Mutating a nanobody against a bacterial response regulator receiver protein

The target is a bacterial response regulator receiver protein, possibly one domain of it: MSEKQLILTVDTNHHNLKLLNKFLEKEGYQTISANSLEELDQILNQSLKIQLVLLDLTGFKSSIWERCEQIKNRQIPFLVISPRQNTVIQQASLAHGARSMLIKPLAIKQFLGLIKSFLKD

The starting binder is a nanobody, numbered sequentially along its chain: EVQLVESGGGLVQPGGSLRLSCTASGMDLTDHLTGWYRQAPGNQRELAATINRVGEIKYADSVKGRFTISRDKNTVYLQMNSLKPEDTAVYYCHLFVIYPGGRFANYWGQGTQVTVSS

Predicted complex (target, then binder):
């Protein structure tokens, strides 16, 4: 591997971000994290080569969808993570460009397999 | 330690001009996202103008054509022309730094007051 691939993680819960980032970094990825819309906007404005976004919608208001559109328009793949099955959120996520929705708790091997499938392409 | 110091605020009549400056110590601004946010009483802080690490500039719609952001190595400027009463706010210098390993920090100045009134 010549360069580490950059994953943006977005979650209002700092503890979740810390755990997810530690896991992704141990697997050889570089991470950057936003725990608010303001941080997300700053990161998106930085002209970084982000290869995947992992987005937990919990705690964000509906303005998060505008950011999802920005990510889609930059042709960055993103996955939505949800605490429970919700068909309305799933359909909204896909309509705003999400590649898939994942339900917590995440099975580690399945999660890694999905991440690798989006990054290798 | 990074510190940001704003200057150039003040009282000005509608239609007037001000130039804000923000000097950074301990950091080269040209490789980072930097800019100006503003906050009027009772409102959330909002972006006014930014310039990112590759020189791309973003303005809030409310200031386009009236404000101009620029920077050099250790100073970011905001030229504010054709000022309106609704531009009255505290203006904050902002620096966003990404360190090796993906950690980042936000630095904010103390703010400089801009008041547009007759």

None of these binders has been made or tested, so every structure and binding outcome is a prediction.

Q: Binder E56, in CDR2, only grazes target S47. If we swap in E56->D, does the binder hold onto the target any differently?

A: Not really; predicted binding is about the same. The shorter aspartate keeps the negative charge but makes no lasting contact, suggesting that the touch on S47 matters little. The starting binder remains the working design.

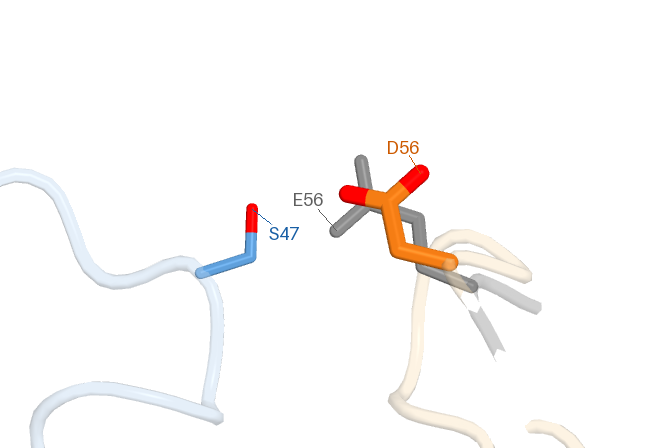
Binder mutation E56->D beside target S47, with the old side chain in gray, the new one in orange and the target in blue. Here and below, any dashes link polar atoms that lie close in one sampled model; the text goes by what most predictions agree on, which may be fewer bonds.

Q: Binder G102, in CDR3, brushes target T31 and I32. Would G102->D make the binder better?

A: Probably not; it looks worse, and no reliable binding pose emerges. Glycine has no side chain and bends in ways other residues cannot, so aspartate may crowd the target strand or strain the loop. G102 stays.

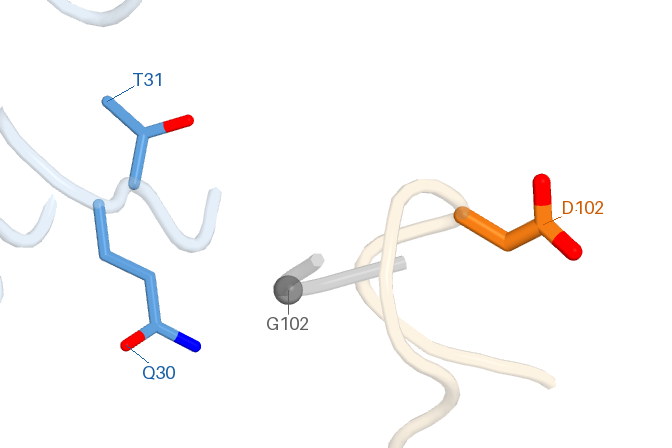
Binder mutation G102->D near target Q30 and T31, with the variant overlaid on the earlier pose.

Q: In the binder's CDR3, F96 packs against target Q42, I43 and Q46, and F104 against target I32, S33, E39 and I43. True or false: F96->Y with F104->L strengthens binding.

A: False; predicted binding gets much weaker, and the binder cannot be placed with confidence. Tyrosine adds a hydroxyl that may be awkward to bury, while leucine gives up a flat ring. Either could disturb the packing around target I43. Neither is kept.

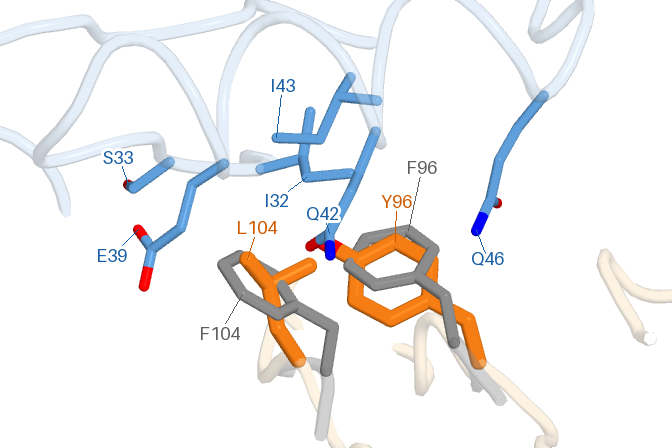
Binder mutations F96->Y and F104->L with target I32, S33, E39, Q42, I43 and Q46.

Q: Binder H32, in CDR1, makes glancing contact with target Q46. How would binding shift with H32->L?

A: It would probably not shift. Leucine finds no steady partner on the target, so this position appears to lie at the rim, where a nonpolar side chain has little to bury. H32 stays.

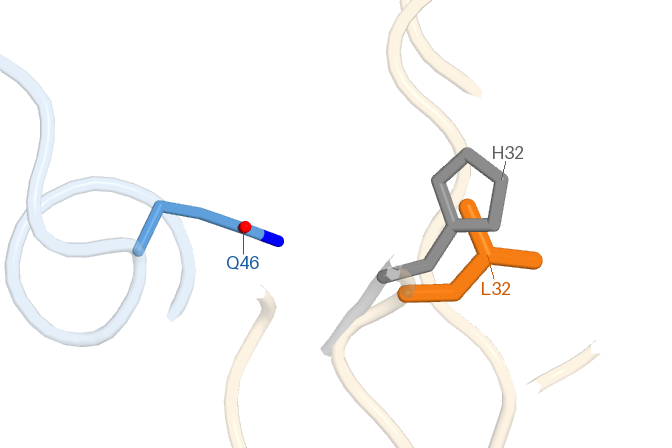
Binder mutation H32->L beside target Q46.

Q: Binder I98, in CDR3, rests against target I32, Q46 and L48. Would the I98->S variant outcompete the working design?

A: No, it is predicted to lose by a wide margin, and its pose is uncertain. Small, polar serine is probably a poor cover for the nonpolar side chains of target I32 and L48. I98 is retained for this round.

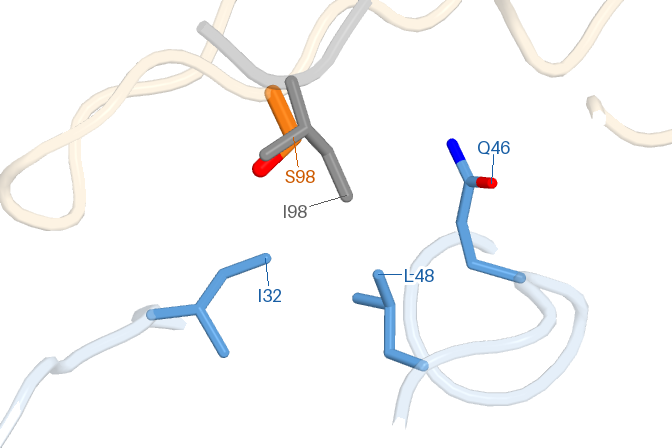
Binder mutation I98->S with target I32, Q46 and L48.

Q: Binder F104 lies across target I32, S33, E39 and I43. Say whether F104->W raises binding.

A: It doesn't; computed binding is flat. Tryptophan still packs against target I32 and E39 and adds a hydrogen bond to the backbone of S33, but it no longer packs against I43. The gain and loss may cancel. The working design keeps F104.

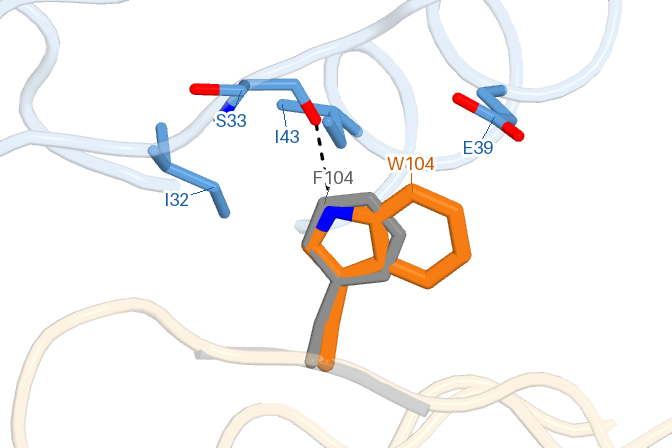
Binder mutation F104->W with target I32, S33, E39 and I43.

Q: Binder T50, in CDR2, hydrogen-bonds to target N45, and binder N106, in CDR3, to target Q42. If we swap in T50->G and N106->Y, does the binder hold on any differently?

A: Yes, it is predicted to lose much of its hold, with no dependable pose. Glycine cannot make threonine's side-chain bond, and tyrosine may be too bulky for asparagine's place, but their effects cannot be separated. Both are dropped.

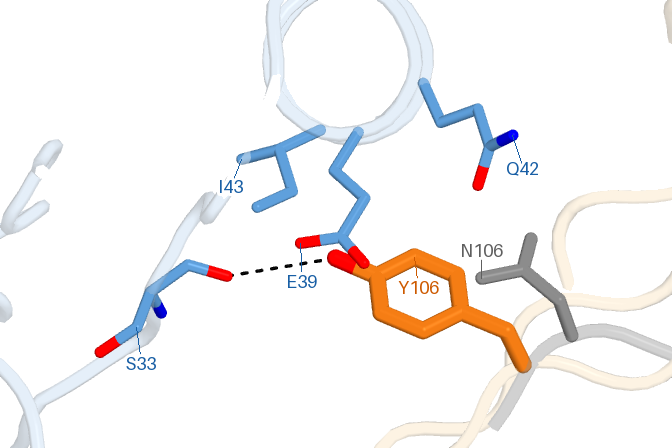
Binder mutation N106->Y with target S33, E39, Q42 and I43.

Q: Binder I98 contacts target I32, Q46 and L48. Would I98->V make the binder better?

A: Probably, yes. Valine packs only against target I32, so the contacts alone do not explain the gain. It keeps the branched, nonpolar character that serine lacks, and being one carbon smaller than isoleucine it may let the loop settle more comfortably. This variant becomes the working design.

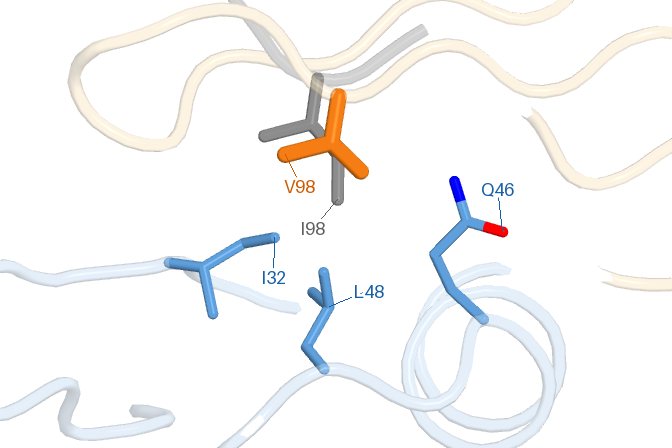
Binder mutation I98->V with target I32, Q46 and L48.

Q: Binder E56 skims target S47, and binder V98 packs against target I32. True or false: E56->L with V98->F strengthens binding.

A: False; modelled binding gets far weaker, and no trustworthy pose is found. An oversized ring at 98 would fit the preference for valine over isoleucine, though losing the charge at 56 could also contribute. E56 and V98 stay.

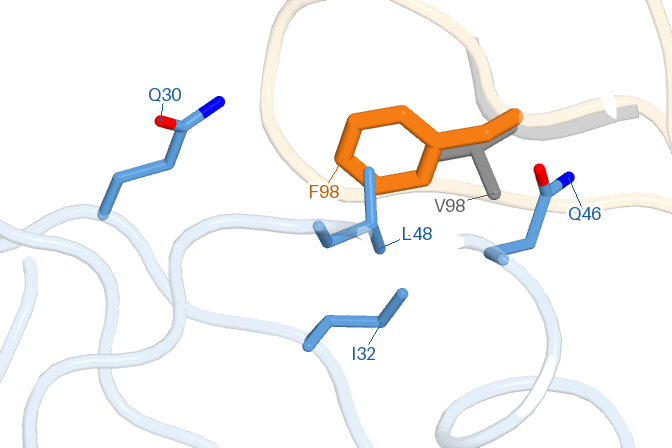
Binder mutation V98->F with target Q30, I32, Q46 and L48.

Q: Binder H32 lightly touches target Q46, and binder T50 hydrogen-bonds to target N45. How would binding shift with H32->Y and T50->A?

A: It would likely weaken. Neither new residue keeps steady contact, and binder R53 stops packing against target Q46. Since position 32 tolerates leucine, the missing threonine hydroxyl is a reasonable suspect, although the pairing leaves that open. Neither mutation is kept.

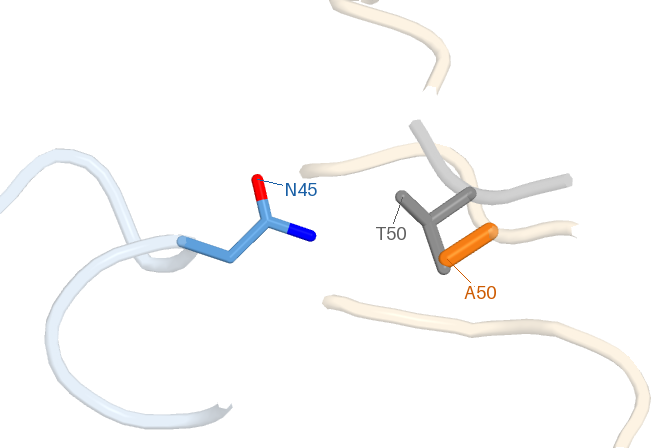
Binder mutation T50->A beside target N45.

Q: In the working design, binder F104 packs against target I32, E39 and I43. Would the F104->L variant outcompete that design?

A: No, plausibly it would lose. Leucine reaches the same target residues, but binder H94 stops packing against target Q42. Binder K58 also comes to rest on target N45, close to the like charge of R74. The cost may come from these wider adjustments as well as from losing the ring. F104 stays.

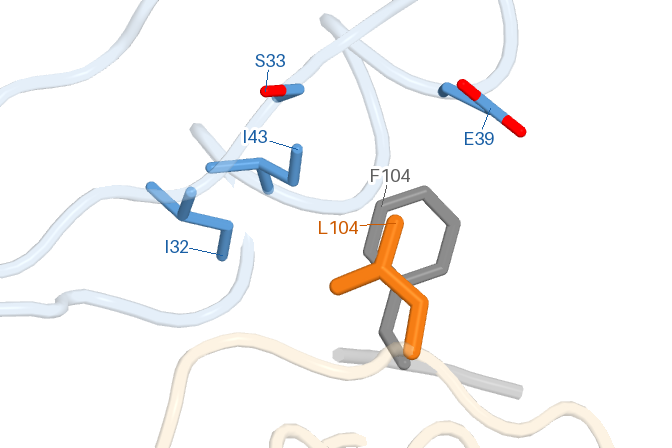
Binder mutation F104->L with target I32, S33, E39 and I43.

Q: Binder R53, in CDR2, packs against target Q46 and hydrogen-bonds to the backbone of S47. Binder F96 sits on target Q42, I43 and Q46. Say whether R53->H with F96->Y raises binding.

A: It doesn't; predicted binding falls sharply, and the pose is unresolved. Histidine lacks arginine's reach and dependable charge. Both variants carrying F96->Y fare very poorly, which casts suspicion on the added hydroxyl without isolating it. The pair is discarded.

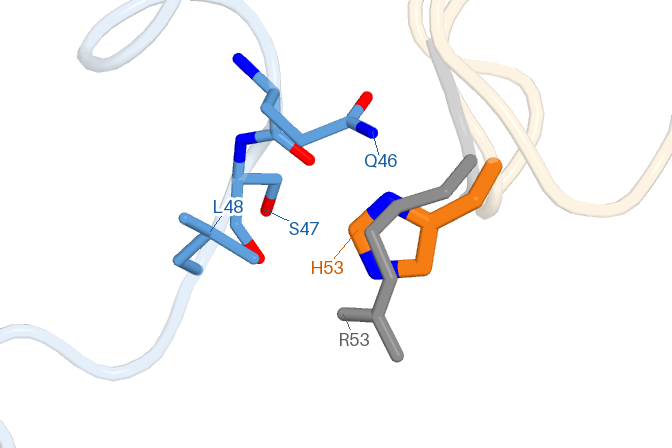
Binder mutation R53->H near target Q46, S47 and L48, with the variant overlaid on the earlier pose.

Q: Binder R53 contacts target Q46 and S47, while binder G102 grazes target Q30, T31 and I32. If we swap in R53->M and G102->K, does the binder hold on any differently?

A: Yes, its predicted hold weakens. Methionine packs against target S47 without arginine's hydrogen bond, and lysine packs against target L6, Q30 and I32. Variants with either charge at 102 do worse, hinting that the loop needs glycine there, though R53->M may share the blame. Neither is kept.

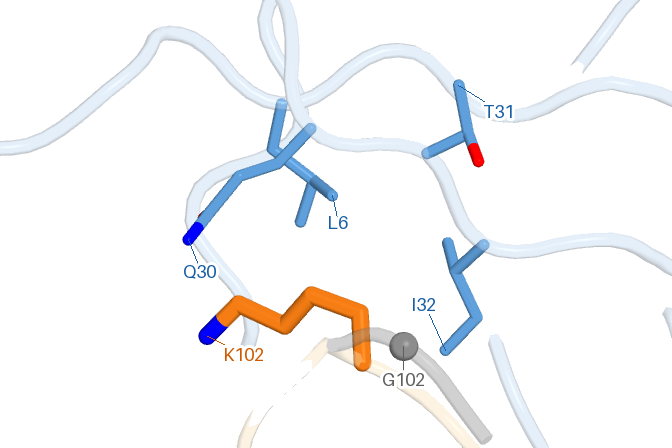
Binder mutation G102->K with target L6, Q30, T31 and I32.

Q: Binder R53 meets target Q46 and S47, and binder F96 meets target Q42, I43 and Q46. Would R53->Y with F96->R make the binder better?

A: Probably not; it looks much worse, with no convincing pose. Arginine at 96 would bring a charge against nonpolar target I43, while tyrosine at 53 replaces a flexible, charged chain with a stiff ring. Either could be costly, and both are dropped.

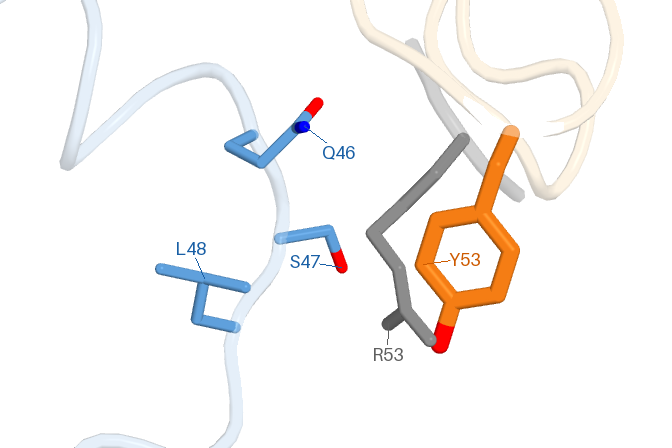
Binder mutation R53->Y near target Q46, S47 and L48, with the variant overlaid on the earlier pose.

Q: With V98 in place, binder E56 still only brushes target S47. True or false: E56->D strengthens binding in this setting.

A: False; computed binding is essentially unchanged. Aspartate again makes no persistent contact, so the length of this acidic side chain seems unimportant in this pose. E56 stays.

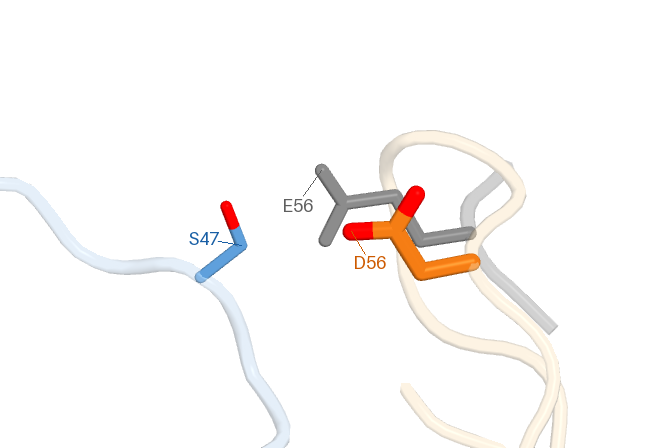
Binder mutation E56->D next to target S47.

Q: Binder K58, in CDR2, just reaches target N45. How would binding shift with K58->N?

A: It would probably not shift. Asparagine touches target N45 just as lightly, suggesting that neither lysine's length nor its charge does much here. The working design keeps K58.

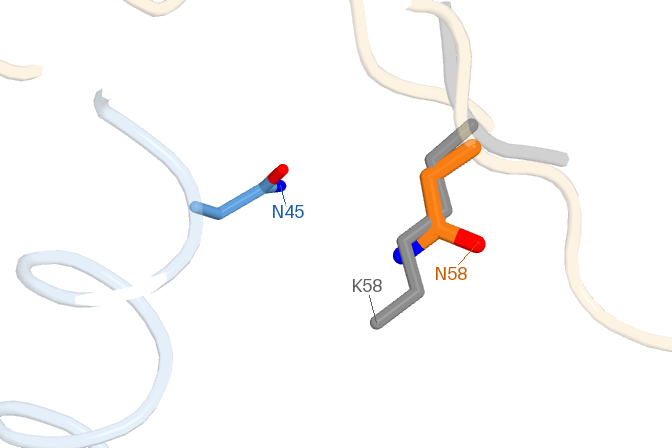
Binder mutation K58->N beside target N45.

Q: Binder V54, in CDR2, grazes target S47, and binder N106 hydrogen-bonds to target Q42. Would a variant with V54->L and N106->P outcompete the working design?

A: No, it is expected to lose. Leucine packs against target S47 and binder E56 gains a hydrogen bond there, but proline has no steady contact, and binder R53 and F96 both stop packing against target Q46. Proline may distort CDR3, or leucine may nudge the binder away from Q46. Neither is kept.

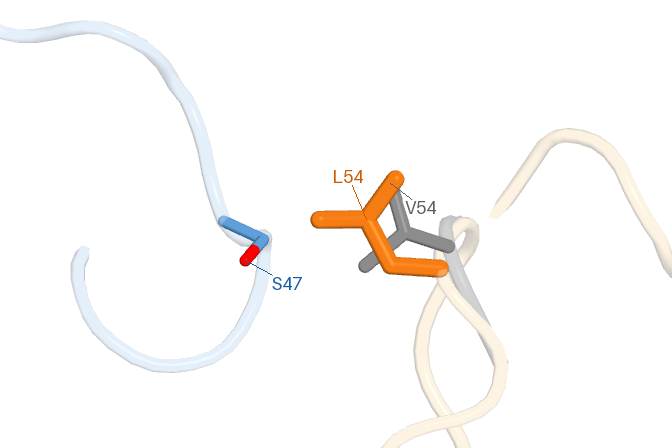
Binder mutation V54->L beside target S47.

Q: Binder F96 packs against target Q42, I43 and Q46, and binder F104 against target I32, E39 and I43. Say whether F96->M with F104->S raises binding.

A: It doesn't; predicted binding is flat. Methionine still packs against target Q42 and I43 and forms a backbone hydrogen bond with Q46. Serine packs only against target I32, and binder N106 loses its bond to target Q42. Flexible, nonpolar methionine may compensate, but the contacts do not fully explain why this pair is tolerated when F104->L is not. The working design is unchanged.

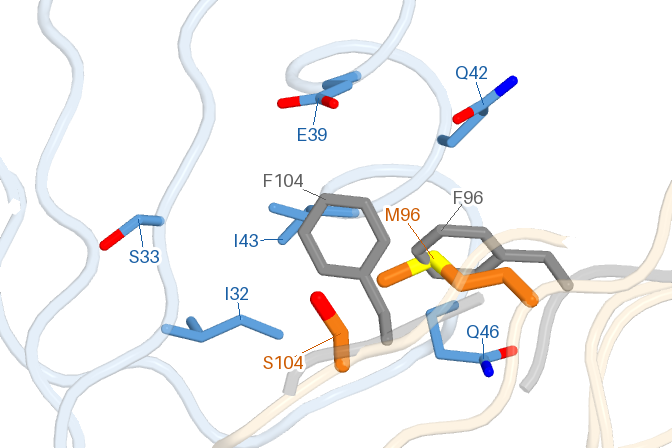
Binder mutations F96->M and F104->S with target I32, S33, E39, Q42, I43 and Q46.

Q: Binder L33, in CDR1, packs against target Q42 and N45 and has a backbone hydrogen bond with Q46. Binder R53 contacts target Q46 and the backbone of S47. If we swap in L33->V and R53->K, does the binder hold on any differently?

A: Yes, it is predicted to hold on far better, and the pose shifts. Valine now packs against target L48, and lysine forms a salt bridge with target E3. Binder E56 gains a salt bridge with target K49, and binder N52 moves its hydrogen bond from the backbone of target N45 to that of S47, where it also packs. Binder T50 loses its bond to target N45, and binder H94 its packing on target Q42. The smaller valine may allow a seating in which opposite charges pair up, but neither mutation can be credited alone. Both enter the working design.

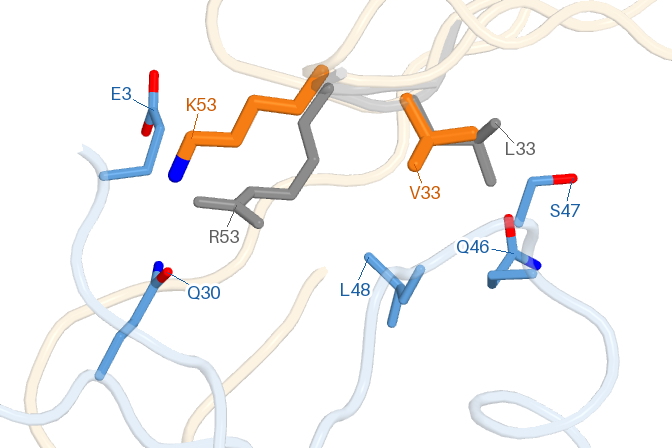
Binder mutations L33->V and R53->K with target E3, Q30, Q46, S47 and L48, the old binder overlaid on the new pose.

The best design overall carries L33->V, R53->K and I98->V, and it is predicted to bind far better than the start, with a confidently modelled interface: EVQLVESGGGLVQPGGSLRLSCTASGMDLTDHVTGWYRQAPGNQRELAATINKVGEIKYADSVKGRFTISRDKNTVYLQMNSLKPEDTAVYYCHLFVVYPGGRFANYWGQGTQVTVSS

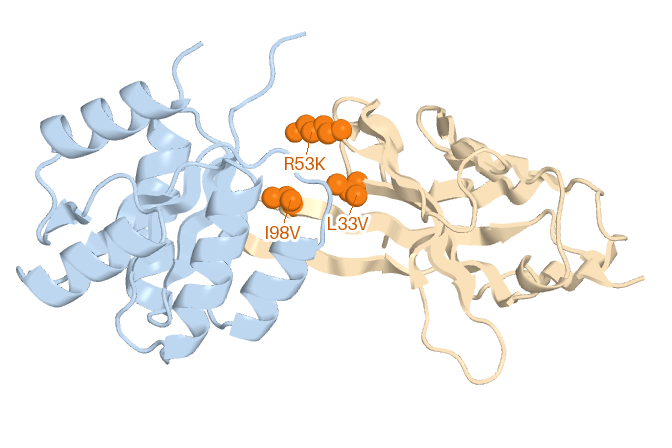
The whole final complex, with the target in pale blue, the binder in pale orange and the side chains that differ from the start as orange spheres.

The predictions favor nonpolar cover for target I32, I43 and L48. In the final pose, binder F96 packs against target I32, Q46 and L48, binder F104 against target I32, E39, Q42 and I43, binder V98 against target Q30 and I32, and binder V33 against target L48. Position 98 does best with a small, branched, nonpolar side chain. Phenylalanine suits 96 and 104, although tryptophan at 104, or methionine at 96 paired with serine at 104, does about as well in the earlier pose.

Around that core, the models favor matched charges and hydrogen bonds. Binder K53 pairs with target E3, and binder E56 with target K49, which binder V54 also packs against. Binder N52 bonds to the backbone of target S47, and binder N106 to target Q42. The CDR3 glycines work through their backbones, G101 bonding to target N21 and E25, and G102 to target T31 and S33.

The predictions argue against serine at binder position 98, aspartate at 102 and leucine at 104. More tentatively, because these appear only in paired mutations, they disfavor a ring at 53 or 98, tyrosine or arginine at 96, lysine at 102, glycine or alanine at 50, and tyrosine or proline at 106.